Designing a minibinder for chloroplast ribosomal protein S8

The target was the chloroplastic 30S ribosomal protein S8 from Rhodosorus marinus.

Target sequence: MRPPRMGKQMGFDHMSALLSRLNIAGRSGKATIKIPRSLEIQQTINVLLKEGFIRGVTPFGNGMYDHHYYKVHLKFDDKGLPVVKTARRISKPGRSIEVEIKYLPPCMNGLGIFLLKTRKYGVLSDKDARRLQADGELLGLVF

Starting binder sequence: EEEEEEEEEERRRRRRRRRYRLFLLLLAKLQKIAAVLFKFANDGDERAVFDFFDSLLDPLLRFFDRLDERDERRRRQ

Predicted starting complex, target first:
């Protein structure tokens, strides 16, 4: 029996980290999370902000390095419960689920969003992808 | 020959498209089940509906992982 082929999955998956940290921080009541800066992360955060799932985002750095992070400010309702109930990764390295937007059902009848990586427009919600008729890779869901 | 290679590539693309359409069909069914449960949930029960949805989504994703692994092994023979 051979061990898993670890060499093909050497890169760090910042998208999985973002979605996982949203879940964990929300459930523990943590007000912020920190995530490394990248174009895909920036585009995803902008979608989350537009759809009202997070309160805001600020640049973050530690001053010792020129590396930059985002500090994402989580959103909670009047009862102290997190606005993001669940965030799940669907496509990942090694499993790229390409969808045609016309066959993608609304996420929980519109209560949530699907995140799609499109070639022309970057990361969009399923709502914007429908308006622009953009197909893409189904990255995950948030509701 | 070149024609045979093109036919095999087209067959692979058709299989992949069928797999993703099956995934979307199953996801739609899962969402319908969750929506029914959510309709009757109280505030305290919403967490359980989301956890149930997650508990069904994981096996679905693992099933499609196994299909991709099987297809990859057959291509390498």
């Amino acid at each position: 029996m051979r061990p898993p082929r670890m060499g093909k999955q050497m890169g760090f998956d910042h998208m999985s980290a973002l979605l996982s940290r949203l879940n964990i921080a929300g459930r523990s009541g943590k007000a912020t999370i920190k995530i490394p800066r990248s174009l895909e992360i920036q585009q995803t955060i902008n979608v989350l902000l537009k759809e009202g799932f997070i309160r805001g985002v600020t640049p973050f750095g530690n001053g010792m390095y020129d590396h930059h992070y985002y500090k994402v400010h989580l959103k909670f309702d009047d009862k102290g419960l997190p606005v993001v109930k669940t965030a799940r990764r669907i496509s990942k390295p090694g499993r790229s689920i390409e969808v045609e937007i016309k066959y993608l059902p609304p996420c929980m009848n519109g209560l949530g969003i699907f995140l799609l990586k499109t070639r022309k427009y970057g990361v969009l919600s399923d709502k914007d992808a429908r308006r622009l008729q953009a197909d893409g890779e189904l990255l995950g869901l948030v509701f | 020959e070149e024609e045979e290679e093109e036919e095999e590539e087209e067959r692979r693309r058709r299989r992949r498209r069928r797999r993703y359409r099956l995934f979307l069909l199953l996801l739609a069914k899962l969402q319908k089940i969750a929506a029914v449960l959510f309709k009757f949930a109280n505030d305290g029960d919403e967490r359980a509906v989301f956890d149930f949805f997650d508990s069904l989504l994981d096996p679905l994703l693992r099933f499609f992982d196994r299909l991709d692994e099987r297809d990859e092994r057959r291509r390498r023979q």

All structures and binding effects described here were computed, not measured.

Introducing R47F and E72S into the starting binder left its predicted affinity unchanged. Arg47, on the binder's second helix, had hydrogen bonded to the backbone of target Lys85 while sitting near the like charge of target Arg27. Phenylalanine rested against Arg27 and Pro82 instead, so relief from repulsion may have offset the lost bond. Position 72 made no lasting contact, and the starting binder remained the baseline.

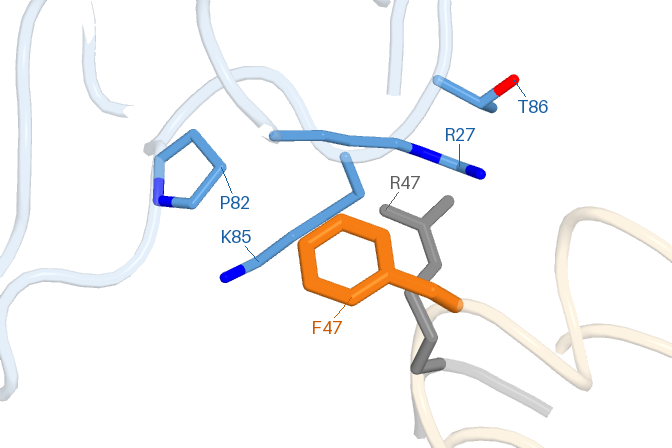
R47F near target Arg27, Pro82 and Lys85, with the old side chain gray, the new one orange and target residues blue. The close-ups each come from a single predicted structure, whose polar contacts are dashed; the text goes by what most predictions agree on, which may be fewer bonds.

Judged against the baseline, F53Y with R76E conferred no change in predicted binding. On the second helix, Phe53 had lain against target Leu141 and Phe143, whereas tyrosine met Met108 and Phe143. Either ring seemed to suit this hydrophobic patch. Position 76 stayed clear of the target, and neither substitution was kept.

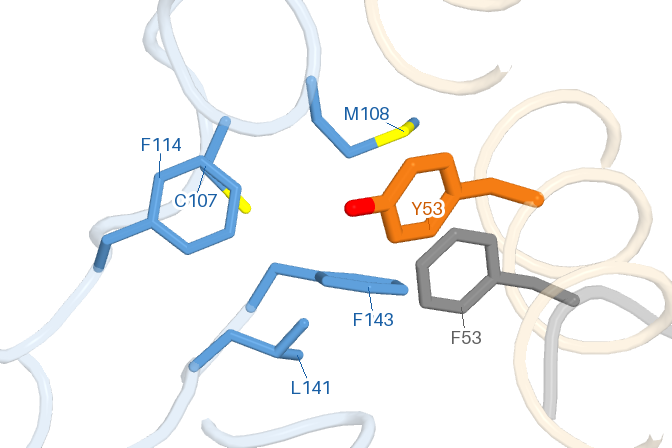
F53Y with target Met108, Leu141 and Phe143.

Predicted binding deteriorated after L61G and D65E. Farther along the second helix, Leu61 had nestled against target Ile90 and Arg95, and Asp65 had formed salt bridges with target Lys92 and Arg95. The variant could not be placed reliably on the target and was dropped. Glutamate preserves the charge, so glycine, which removes the side chain and destabilizes helices, is the likelier cause.

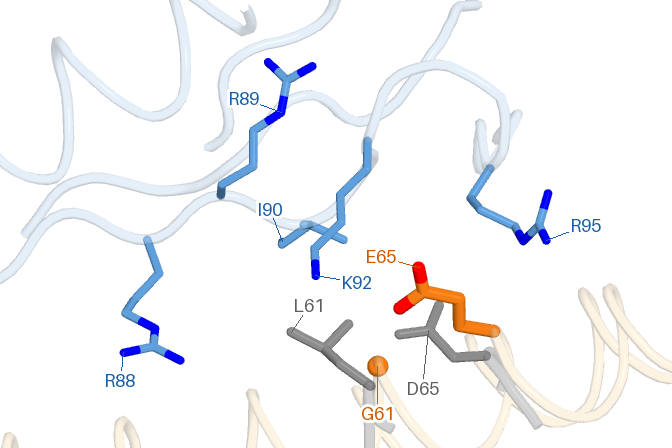
L61G and D65E with target Ile90, Lys92 and Arg95.

Computed binding strength for the D58Y, L61W and D65P variant was lower than for the baseline. It removed the acid that paired binder Asp58 with target Arg88, put a bulky ring in place of Leu61, and replaced Asp65 with helix-breaking proline. Any of these could have hurt, and with no dependable model of the complex, they could not be told apart. All were discarded.

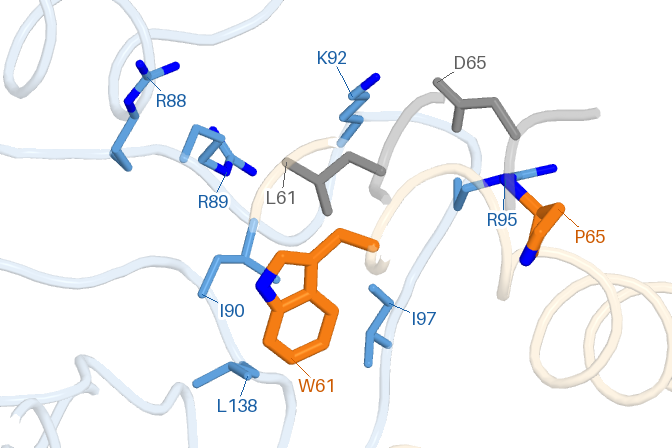
L61W and D65P with target Arg88, Ile90 and Arg95.

Introducing D58E and L61N decreased the binder's predicted affinity, again leaving its position on the target uncertain. Glutamate could in principle still pair with target Arg88, but polar asparagine is a poor substitute for leucine beside target Ile90. This pair was also rejected. Suspicion fell on binder position 61, although it had never been changed alone.

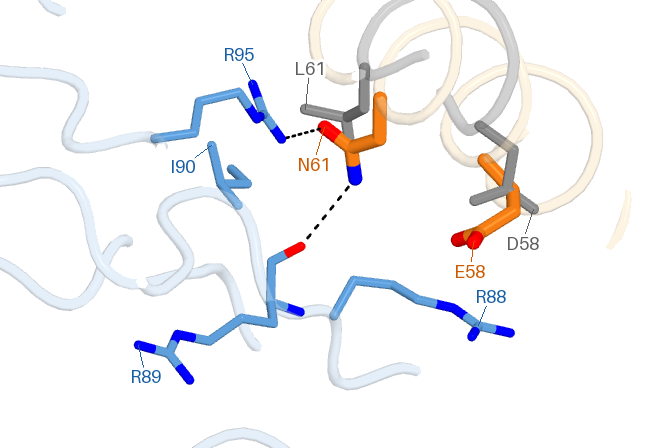
D58E and L61N with target Arg88, Ile90 and Arg95.

Relative to the baseline, K29A with A34Y made no difference to modelled binding. Both sit on the first helix, where position 29 did not engage the target. Tyr34 kept alanine's contact with target Met108 and also reached Phe143, while the salt bridge from binder Asp43 to target Lys79 disappeared. There was apparently room for a ring but no net gain, so the baseline stood.

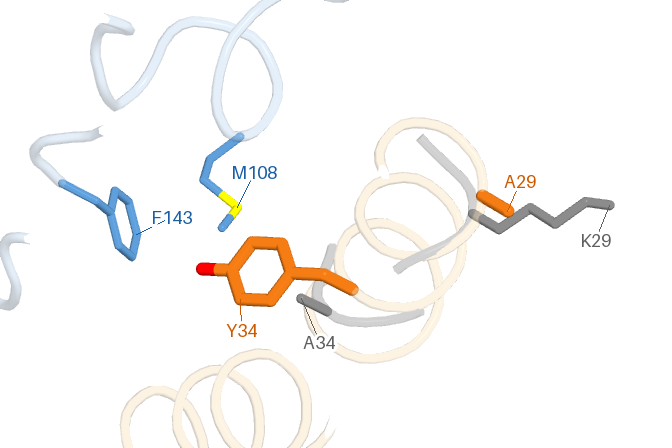
K29A and A34Y with target Met108 and Phe143.

Predicted binding remained comparable after A34I, D54A and L57I. Binder Ile34 still touched target Met108. On the second helix, Ala54 stayed against target Arg88 without aspartate's salt bridge, and position 57 traded Arg88 for target Leu141. The design was not adopted, but it suggested that the charge at 54 was dispensable.

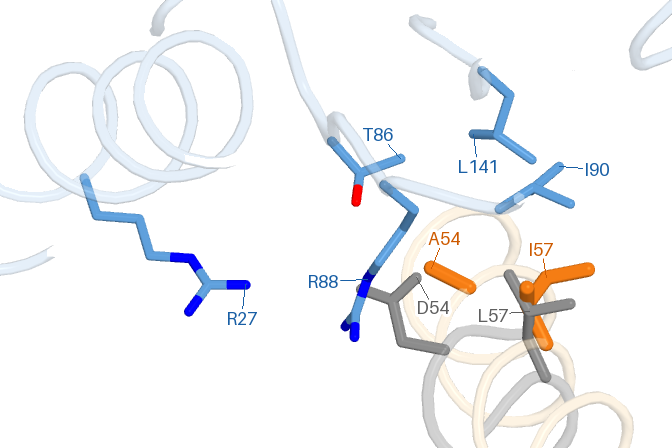
D54A and L57I with target Arg88 and Leu141.

Binding strength for the R17K and Y20D variant was predicted to be higher than for the baseline. On the first helix, Tyr20 had leaned on target Ile97 and hydrogen bonded to the backbone of Ser96. Asp20 kept the Ile97 contact and bonded to the backbone of target Glu98, while binder Arg19 took over at Ser96. Lys17 only grazed target Glu100, where arginine had made no lasting contact. A short polar side chain may fit this stretch of exposed backbone better than a large ring. The pair became the new baseline.

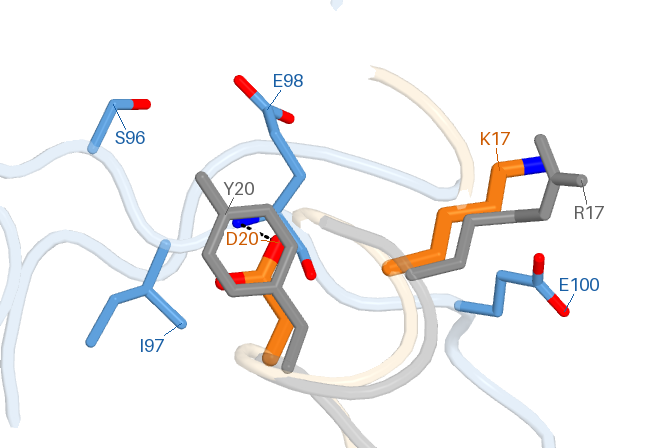
R17K and Y20D with target Ser96, Ile97, Glu98 and Glu100.

Adding R16K and F50V increased predicted affinity further, and both were carried forward. On the first helix, Arg16 had only brushed target Ser96, but lysine settled against it and hydrogen bonded to its backbone, replacing binder Arg19 in that role. On the second, Val50 retained phenylalanine's contacts with target Lys85 and Phe143 and added Thr86, to which binder Asp54 now hydrogen bonded. The smaller side chain may have let the helix sit closer, though either substitution could account for the gain.

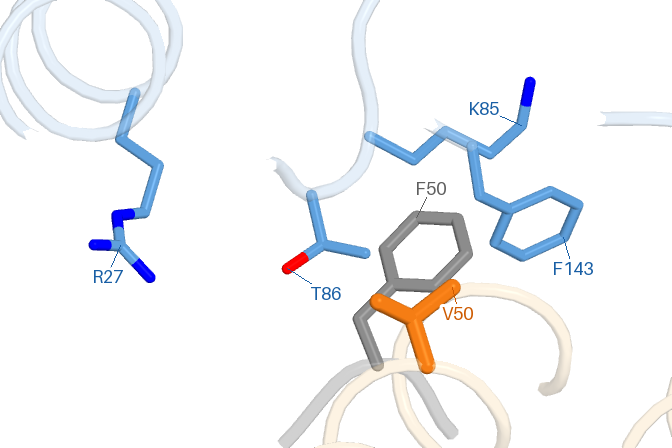
F50V with target Lys85, Thr86 and Phe143.

Compared with that baseline, L24I and F64Y conferred improved binding in the prediction. Ile24, on the first helix, met target Val99 just as leucine had. On the second helix, Phe64 had made no persistent contact, whereas Tyr64 lay against target Arg95 and Ile97. Tyrosine's ring and polar tip suit a surface that mixes charged and hydrophobic groups, making this the more visible explanation, though it was not tested alone. Both joined the baseline.

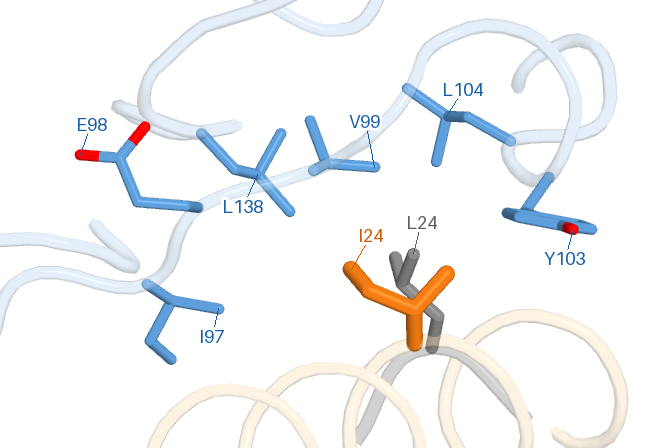
L24I with target Ile97, Val99 and Leu104.

Modelled binding deteriorated after A28Y and F38H, two substitutions on the first helix. Tyr28 touched target Pro105, as alanine had. Phe38 had by now been reaching target Lys85, Met108, Leu111 and Phe143, and histidine held on only to Phe143. A smaller, more polar ring probably covered this largely hydrophobic patch less well, although the bulk of Tyr28 may also have mattered. Neither was kept.

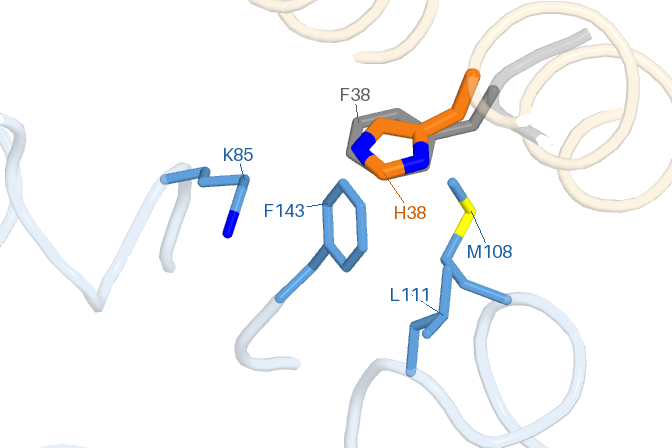
F38H with target Lys85, Met108, Leu111 and Phe143.

Predicted binding strength for the F23K and A35D variant was lower than for the baseline. On the first helix, Phe23 had covered target Ile90 and Ile97, but lysine reached only Ile97. Asp35 hydrogen bonded to target Asn109 and gave up alanine's contact with Met108, while binder Phe38 lost Lys85 and Leu111. Placing charges against hydrophobic surfaces plausibly cost more than the new bond returned, and the design was set aside.

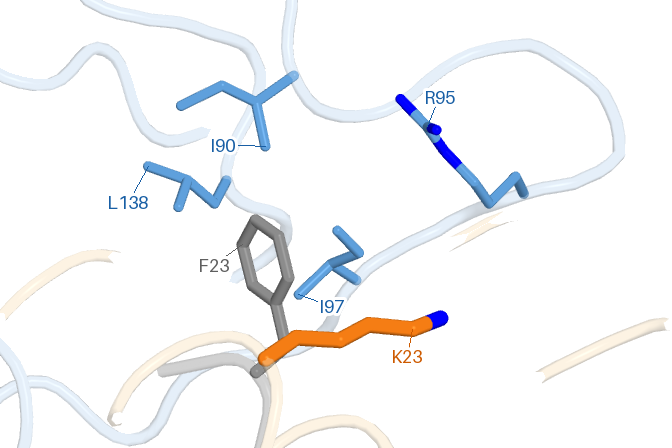
F23K with target Ile90, Arg95 and Ile97.

Introducing L25R, D54N and D68Q increased the binder's predicted affinity. On the second helix, Asn54 gave up aspartate's salt bridge but still hydrogen bonded to target Thr86 and Arg88, and packed against the latter. Gln68 reached the backbone of target Gly94, where the shorter aspartate had made no stable contact. Amides can both donate and accept hydrogen bonds, which may suit these sites. Arg25, on the first helix, stayed off the interface, as leucine had. The three entered the baseline together, their separate contributions unknown.

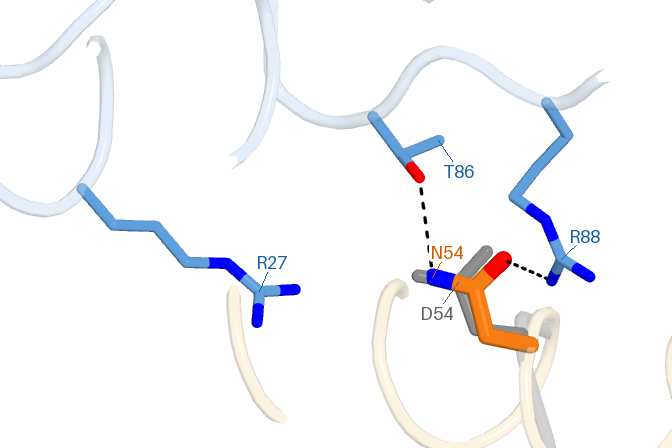
D54N with target Arg27, Thr86 and Arg88.

Judged against the new baseline, R21H and A35L conferred no change in computed binding. On the first helix, His21 lost arginine's salt bridge to target Glu100, while Leu35 touched target Met108 and Asn109 as alanine had. Either the salt bridge was worth little or the larger leucine made up for it. The baseline was retained.

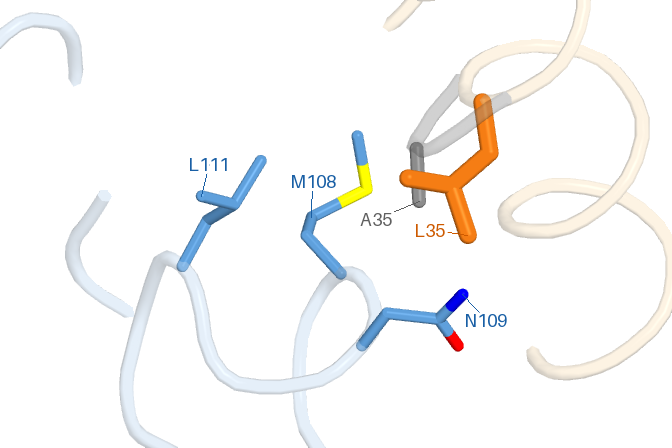
A35L with target Met108, Asn109 and Leu111.

Binding was predicted to remain comparable after R15N and A34Y. Binder position 15 did not engage the target with either side chain. Tyr34 again added target Phe143 to its Met108 contact, but binder Ala35 and Phe38 both lost touch with Met108. The ring seemed to redistribute packing more than add to it, and the pair was not kept.

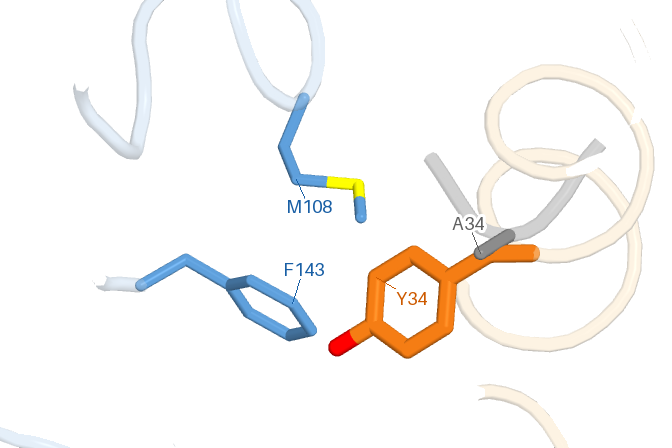
A34Y with target Met108 and Phe143.

Expected binding strength for the L61I and Q68R variant was level with the baseline, which stayed in place. Binder Leu61 had packed against target Arg95, whereas isoleucine only skimmed Arg88, Arg89 and Arg95. Arg68 preserved glutamine's hydrogen bond to the backbone of target Gly94. Designs with glycine, tryptophan or asparagine at 61 had fared worse, so a medium-sized aliphatic side chain may matter more there than any particular contact.

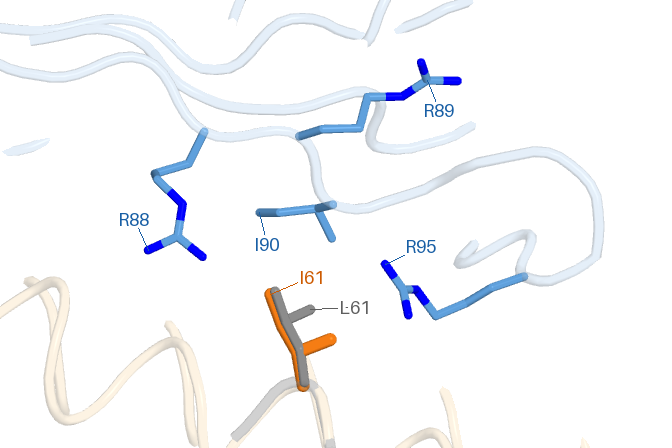
L61I with target Arg88, Arg89 and Arg95.

The best design overall therefore carried R16K, R17K, Y20D, L24I, L25R, F50V, D54N, F64Y and D68Q. It was predicted to bind far better than the starting binder, with a confidently modelled interface.

Final binder sequence: EEEEEEEEEERRRRRKKRRDRLFIRLLAKLQKIAAVLFKFANDGDERAVVDFFNSLLDPLLRFYDRLQERDERRRRQ

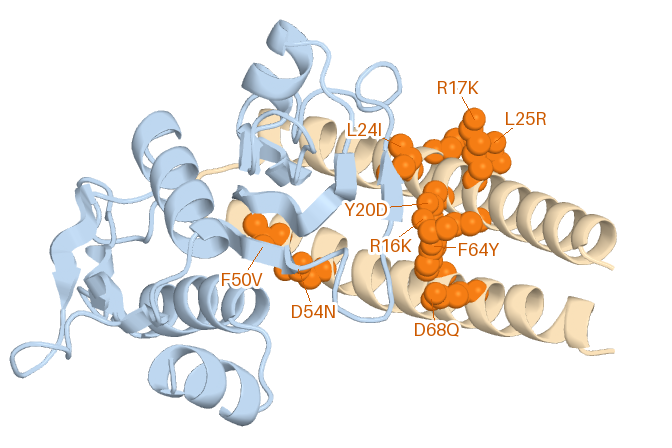
The final complex, with the target pale blue, the binder pale orange and side chains that differ from the start shown as orange spheres.

For this target, the predictions favor a hydrophobic center shared between the binder's two helices. On the first, Phe23 covered target Ile90 and Ile97, Ile24 met Val99, Leu27 met Phe114, and Phe38 lay on Met108 and Leu111. On the second, the favored pattern was a compact valine at 50 by target Lys85 and Thr86, an aromatic ring at 53 by Phe143, leucine or isoleucine at 61, and tyrosine at 64 against Arg95 and Ile97.

Around that center, the models favor polar side chains that reach the target's backbone: binder Lys16 to Ser96, Asp20 to Glu98, Gln31 to Met108, and glutamine or arginine at 68 to Gly94. Neutral Asn54 suited target Thr86 and Arg88, while binder Asp58 and Asp65 paired with target Arg88 and Arg95. Extra hydrophobic bulk at 34 or 35 brought no predicted gain. The changes to avoid, with the caveat that none was tried alone, are charges at 23 and 35, histidine at 38 alongside tyrosine at 28, glycine, tryptophan or asparagine at 61, and proline at 65.